Researcher: The target is a bacterial VRR-NUC domain-containing protein, possibly just one domain of it: MPPLSEVMNTQNTHHRVQHLRKIPEKQIQTAIEQYLGILEKRKLLVYIKNNSGGLKTENGSFIRFGKAGSPDFLLFLTGGQTIHLEIKTPKGRLSESQKRYQGQVEALGHQYMVVRNVNDLNKLLHN

The starting design is a 71-residue minibinder: HLEELSDQVDIAGIEAARLGAETIRLLLKVEPDHPEGKAKIKAVLAKLKKANKKLYRLIGQFDEAEDKANQ

The two are predicted to dock like this:
Amino acid sequence: MPPLSEVMNTQNTHHRVQHLRKIPEKQIQTAIEQYLGILEKRKLLVYIKNNSGGLKTENGSFIRFGKAGSPDFLLFLTGGQTIHLEIKTPKGRLSESQKRYQGQVEALGHQYMVVRNVNDLNKLLHN
Amino acid sequence: HLEELSDQVDIAGIEAARLGAETIRLLLKVEPDHPEGKAKIKAVLAKLKKANKKLYRLIGQFDEAEDKANQ
């Protein structure tokens, strides 16, 4: 039987390892996309994954695609509603280009959402 | 204090992500009209809602503390 101090130290080490883990934004995005796929199969929305960034080609060129600050997903719901959906980690903040984009689409009457997990979207399951 | 809040946000985020993944797994596995599956999904969604409330409370506290530290 290990000494009590060793057992308590092992529990504290395990707890600290869990505390040091961060959820990558890509993991959150994957879960959100799976959830959106379920909603789409249930005919509650149509979604498009929006990619932006750049690629370096084999000949050294750089191809830029997408609009700066645009969201990770676009959702189209009943009644012509549109949701511009940005994925963030729990501590992630909108960039200046993202804030500009948010302002532009909200001024046109579109909804802009920042989501950090599936629960931020669960009300869409109950439409 | 800021480091402690940051850790608490990370822990709450992991729990919310775990529950979100379980919700997805159940939604993919269970027929929507099956009574036992429906009850399991409802139970996980209730846990996720609770975990999400805690997460956003901690995010708010962390953001406020971070902003004060950067003044």
């Amino acid at each position: 039987m290990p000494p009590l101090s060793e057992v308590m130290n092992t529990q504290n080490t395990h707890h600290r390892v869990q505390h040091l883990r961060k959820i990558p934004e890509k993991q959150i995005q994957t879960a959100i996309e799976q959830y959106l796929g379920i909603l789409e199969k249930r005919k509650l929305l149509v979604y498009i994954k929006n990619n932006s960034g750049g690629l370096k080609t084999e000949n050294g060129s750089f191809i830029r695609f997408g609009k700066a600050g645009s969201p990770d997903f676009l959702l189209f719901l009943t009644g012509g509603q549109t949701i511009h959906l940005e994925i963030k980690t729990p501590k992630g903040r909108l960039s200046e280009s993202q804030k500009r984009y948010q302002g532009q689409v909200e001024a046109l009457g579109h909804q802009y959402m920042v989501v950090r997990n599936v629960n931020d979207l669960n009300k869409l399951l109950h439409n | 204090h800021l480091e402690e809040l940051s850790d608490q946000v990370d822990i709450a985020g992991i729990e919310a992500a775990r529950l979100g993944a379980e919700t997805i797994r159940l939604l993919l596995k269970v027929e929507p009209d099956h009574p036992e599956g429906k009850a399991k999904i409802k139970a996980v969604l209730a846990k996720l809602k609770k975990a999400n409330k805690k997460l956003y409370r901690l995010i708010g506290q962390f953001d406020e503390a971070e902003d004060k530290a950067n003044q």

How does it sit?

Modeller: Every structure and binding outcome here is a computational prediction, with no assay behind it. Two binder helices lie against the target. On the first, Ile24, Leu27 and Leu28 cover the target helix carrying Tyr35 and Ile38, while Asp10 pairs with target Lys91. On the second, Asn52 and Tyr56 hydrogen-bond to target Asp120, and Asp63, Glu66 and Asp67 form salt bridges with target Arg93.

Researcher: What comes of the binder substitutions Ile11Val and Ile41Leu, one on each helix, where neither isoleucine has a lasting target contact?

Modeller: Predicted affinity rises, and this variant becomes the reference for further substitutions and comparisons. Neither new residue engages the target, but binder Asp10 gains contact with target Lys22, and binder Asp63 a backbone hydrogen bond with target Arg93. The effect may be indirect.

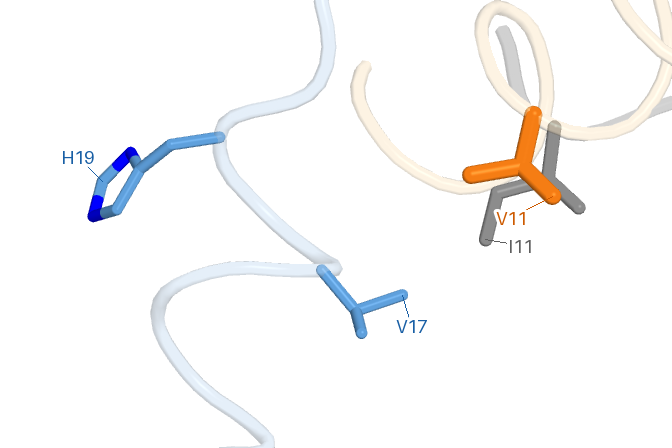
Ile11Val near target Val17 and His19, with the old side chain gray, the new one orange and target residues blue. Throughout, dashed lines are the polar contacts of just the one model drawn; the text follows the consensus of the predictions, so the two can differ.

Researcher: And Ile59Glu with Asp67Gly? On the second helix, Ile59 rests on target Pro90 and Asp67 pairs with target Arg93.

Modeller: This is a far poorer predicted binder, with no reliable placement on the target. Plausibly, a charge suits the proline ring badly, while glycine removes a salt bridge and loosens the helix.

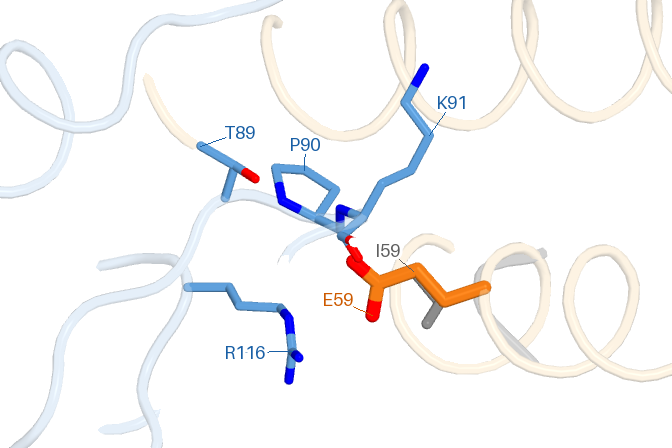
Ile59Glu overlaid on the reference pose, with target Pro90, Lys91 and Arg116.

Researcher: What about Leu28Lys and Val30Glu? Leu28 lies against target Ile38, while Val30, in the binder's loop, has no regular partner.

Modeller: Predicted affinity is about unchanged, so the reference stays. Lys28 still meets target Ile38, probably through its hydrocarbon stem, and Glu30 finds no partner.

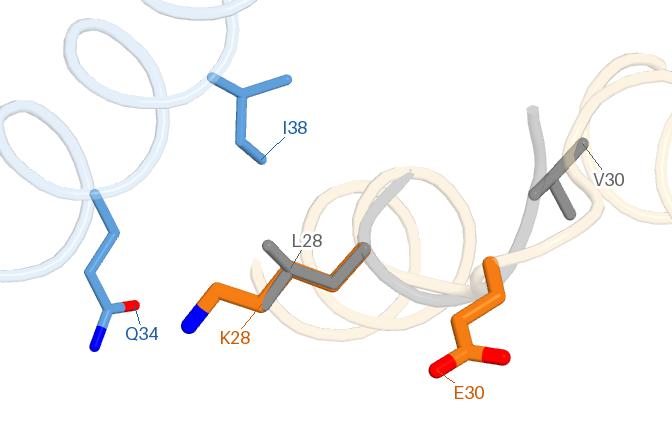
Leu28Lys and Val30Glu, with target Gln34 and Ile38.

Researcher: How about Ser6Trp with Leu27Asp, on the first helix? Ser6 hydrogen-bonds to target Lys91. Leu27 covers target Tyr35 and Ile38 and has a backbone hydrogen bond with target Arg42.

Modeller: Predicted affinity falls steeply, and the pose is uncertain. Aspartate on a hydrophobic patch is a likely cost, though the bulky tryptophan could also interfere.

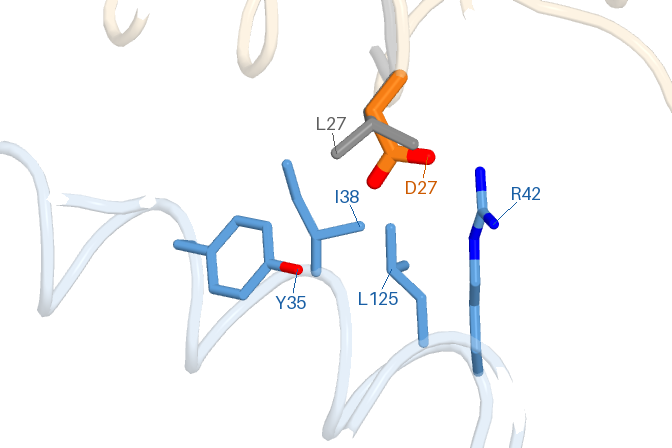
Leu27Asp overlaid on the reference pose, with target Tyr35, Ile38, Arg42 and Leu125.

Researcher: Take Asp7Ala, Ala16Asp and Asp67Asn. The original residues contact target Gln18, Asn117 and Arg93, respectively.

Modeller: The variant is predicted to bind much more weakly. Asp16 hydrogen-bonds to target Asn117, but positions 7 and 67 disengage, binder Val9 leaves target Pro90, and binder Asp63 loses its backbone bond. These losses may outweigh the new bond.

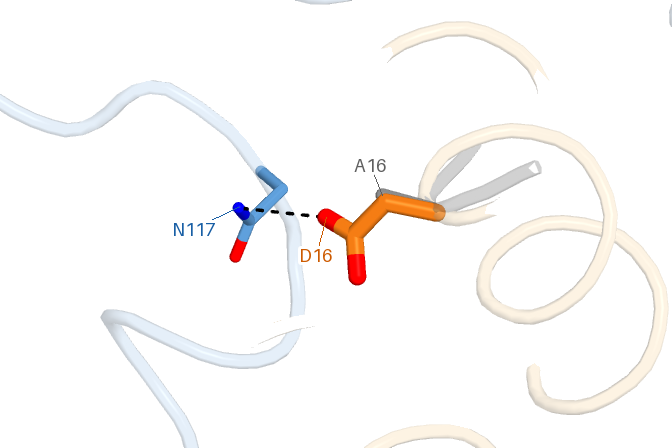
Ala16Asp beside target Asn117.

Researcher: What of Val11Glu and Val30Tyr, where neither valine consistently touches the target?

Modeller: That gives a better predicted binder, which becomes the reference. Glu11 only grazes target Gln18, as Tyr30 does target Arg42. However, binder Pro32 now meets that arginine and binder Leu45 meets target Asn122, suggesting that the loop region settles closer.

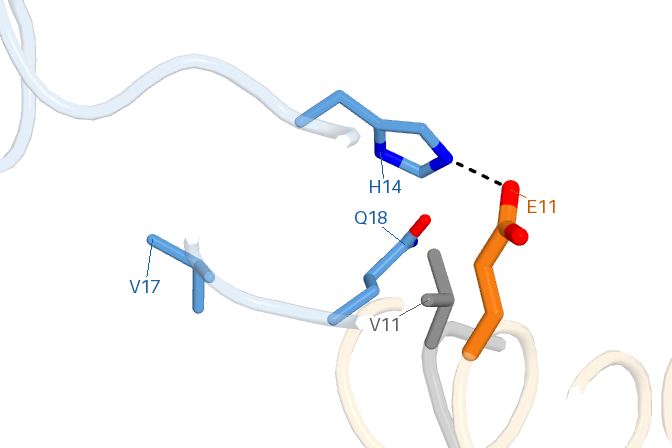
Val11Glu, with target His14, Val17 and Gln18.

Researcher: And Val9Asp with Asn52Leu? Val9, on the first helix, sits against target Pro90 and Lys91. Asn52 hydrogen-bonds to target Asn117 and Asp120.

Modeller: Predicted affinity falls sharply, and no dependable pose emerges. Both may be mismatches, one putting charge into a nonpolar contact and the other removing hydrogen-bonding groups from a polar site.

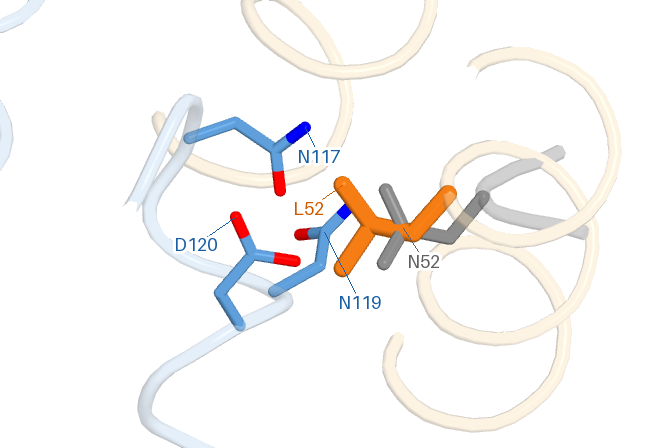
Asn52Leu overlaid on the reference pose, with target Asn117, Asn119 and Asp120.

Researcher: What happens with Gly13Tyr and Phe62Trp? Gly13, on the first helix, skims target Ile23 and Pro90. Phe62, on the second, leans on target Lys91.

Modeller: The result is a poorer predicted binder. Tyr13 contacts target Ile23, Ile28 and Pro90 and hydrogen-bonds to the backbone of target Arg116, while Trp62 stays on the lysine. Yet binder Val9, Asp10 and Ile24 each lose contact with a partner, so the added bulk may displace the first helix.

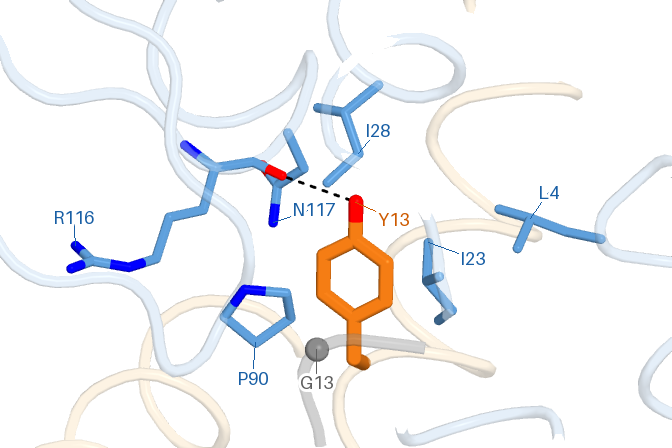
Gly13Tyr among target Ile23, Ile28, Pro90 and Arg116.

Researcher: Consider Pro32Glu, Tyr56Gln and Asp67Glu. The loop's Pro32 touches target Arg42, Tyr56 lies on target Arg116 and bonds to Asp120, and Asp67 pairs with target Arg93.

Modeller: There is a large fall in predicted affinity. Glu32 keeps its partner, but Gln56 hardly reaches target Asp120, Glu67 loses the salt bridge, and binder Leu27 loses its backbone bond. The aromatic ring may matter at 56, and charge alone seems insufficient at 67.

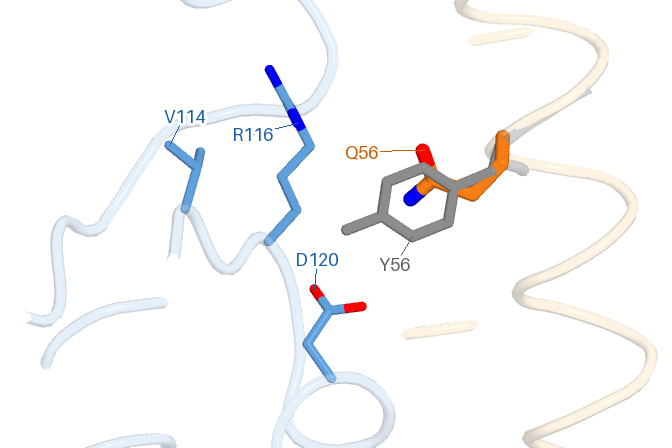
Tyr56Gln, with target Val114, Arg116 and Asp120.

Researcher: How do Gly20Thr, Tyr56His and Ile59Tyr fare? Gly20, on the first helix, brushes target Val118 and Asn119. Tyr56 contacts target Arg116 and Asp120, and Ile59 target Pro90.

Modeller: They make a much poorer predicted binder that cannot be placed with confidence. Crowding at 20 or 59, or shorter reach at 56, could each contribute.

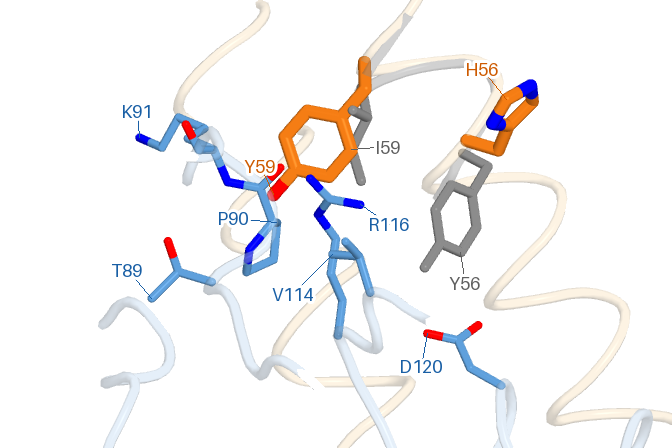
Ile59Tyr and Tyr56His overlaid on the reference pose, with target Pro90, Arg116 and Asp120.

Researcher: And Ala17Ile with Leu48Gln? Ala17, on the first helix, just reaches target Ile23. Leu48, on the second, rests on target Asn119.

Modeller: Predicted affinity holds roughly level, and neither substitution is kept. Ile17 contacts target Ile23 and Ile28, and Gln48 hydrogen-bonds with target Asn119 and Asn122. Binder Leu55 leaves target Pro90, perhaps offsetting those gains.

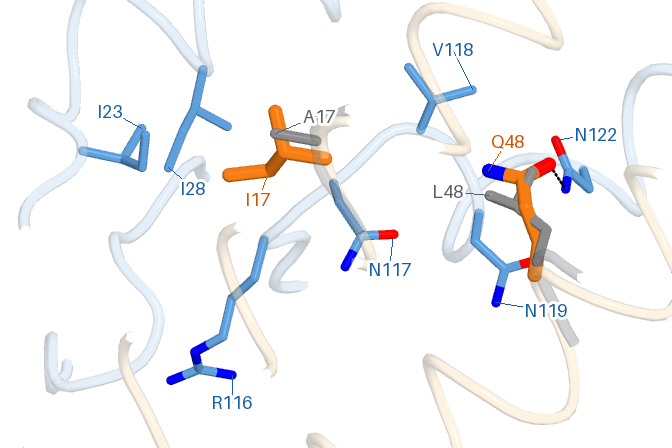
Ala17Ile and Leu48Gln, with target Ile23, Ile28, Asn119 and Asn122.

Researcher: What about Asn52Gln and Asp63Asn? Asn52 bonds to target Asn117 and Asp120, and Asp63 forms a salt bridge with target Arg93.

Modeller: This variant is predicted to bind about as tightly, so the reference stands. Gln52 keeps those bonds and adds target Asn119, while Asn63 hydrogen-bonds to the arginine. Preserving the polar contacts appears sufficient.

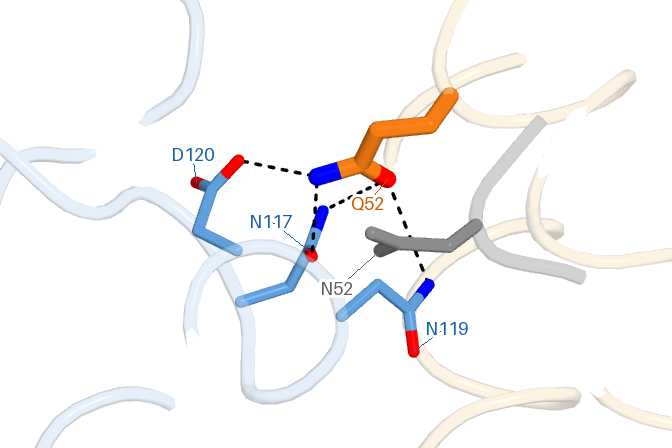
Asn52Gln, with target Asn117, Asn119 and Asp120.

Researcher: Suppose Ile14Tyr, Gly20Gln and Tyr30Glu come together. Ile14, on the first helix, contacts target Arg21 and Lys22. Gly20 lightly touches target Val118 and Asn119, as Tyr30 does target Arg42.

Modeller: Predicted affinity falls a long way. Tyr14 meets target Arg21 and Ile23, and Gln20 reaches target Ala31, Asn117 and Val118. But Glu30 is unengaged, binder Leu27 loses its backbone bond, and binder Pro32 and Leu45 lose their contacts. A side chain at 20 may prop that end away.

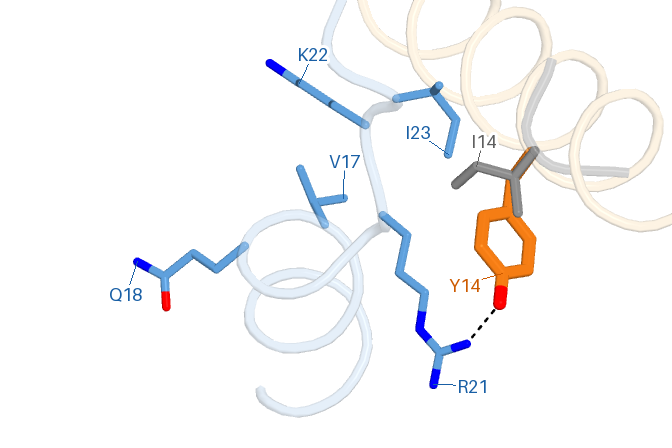
Ile14Tyr, with target Arg21, Lys22 and Ile23.

Researcher: And Ile14Leu with Gly20Glu, starting from those same contacts, plus Asn52Ser opposite target Asn117 and Asp120?

Modeller: It is predicted to bind far more weakly, without a trustworthy pose. Glutamate may fit badly at 20, and serine may be too short to bridge the asparagine's partners.

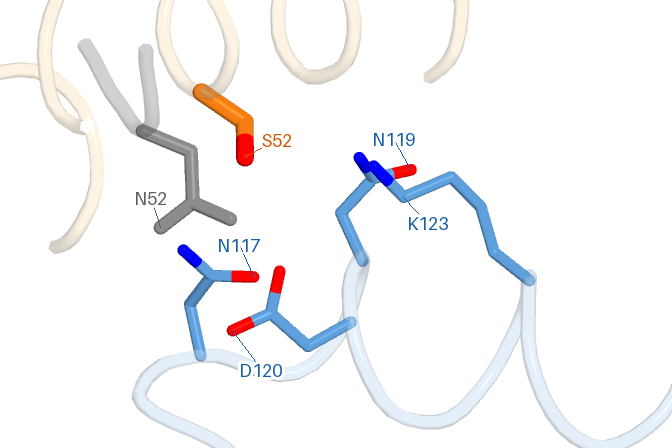
Asn52Ser, with target Asn117, Asn119, Asp120 and Lys123.

Researcher: What do Gly13Val and Ile24Val do? Gly13 grazes target Ile23 and Pro90, while Ile24 sits against target Ala31, Gln34 and Tyr35.

Modeller: They yield a far poorer predicted binder whose placement is unresolved. Valine branches close to the backbone, which may be awkward at 13, and it offers less hydrophobic surface at 24.

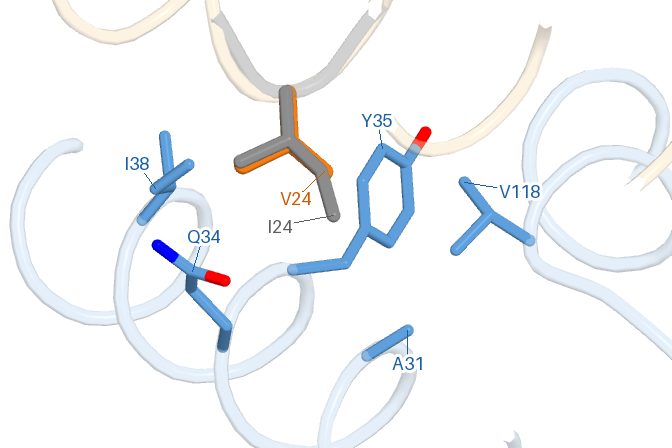
Ile24Val overlaid on the reference pose, with target Ala31, Gln34 and Tyr35.

Researcher: How about Ala17Phe, Tyr30Trp and Leu48Ala? Ala17 and Tyr30 lightly touch target Ile23 and Arg42, respectively, and Leu48 contacts target Asn119.

Modeller: The variant is predicted to bind more tightly and becomes the reference. Phe17 spreads across target Ile23, Gln27, Ile28 and Ala31, while Trp30 and Ala48 keep their predecessors' partners. Binder Gly20 gains a backbone hydrogen bond with target Asn119. The phenyl ring plausibly fills a largely hydrophobic hollow, though no substitution can be credited alone.

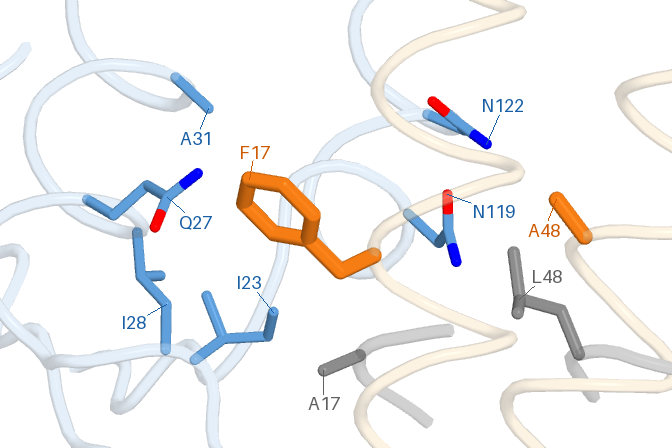
Ala17Phe and Leu48Ala, with target Ile23, Gln27, Ile28, Ala31 and Asn119.

Researcher: Which design is best overall?

Modeller: That one, a far better predicted binder than the start, with a confidently modelled interface. It carries Ile11Glu, Ala17Phe, Val30Trp, Ile41Leu and Leu48Ala: HLEELSDQVDEAGIEAFRLGAETIRLLLKWEPDHPEGKAKLKAVLAKAKKANKKLYRLIGQFDEAEDKANQ

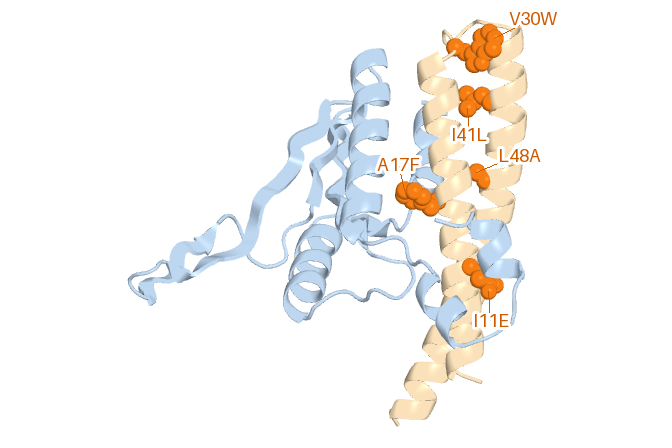
The final complex, with the target pale blue, the binder pale orange and side chains that differ from the start as orange spheres.

Researcher: So what does this target want from a binder?

Modeller: Substitutions come in groups, so individual preferences are inferred. The predictions favor hydrophobic binder residues on the target's nonpolar surfaces: Phe17 at target Ile23 and Ile28, Ile24 and Leu27 around target Tyr35, and Val9 and Ile59 on target Pro90. They also favor an amide at binder position 52 and tyrosine at 56 facing target Asp120, Asp10 facing target Lys91, and acidic residues near target Arg93, particularly aspartate at 67.

An aromatic at binder position 30 may help, while 28, 48 and 63 tolerate some change. The predictions argue against replacing binder Gly13 or Gly20, or putting acidic side chains at 9, 27 or 59. Extra local contacts appear to offer little when they cost contacts elsewhere along the helices.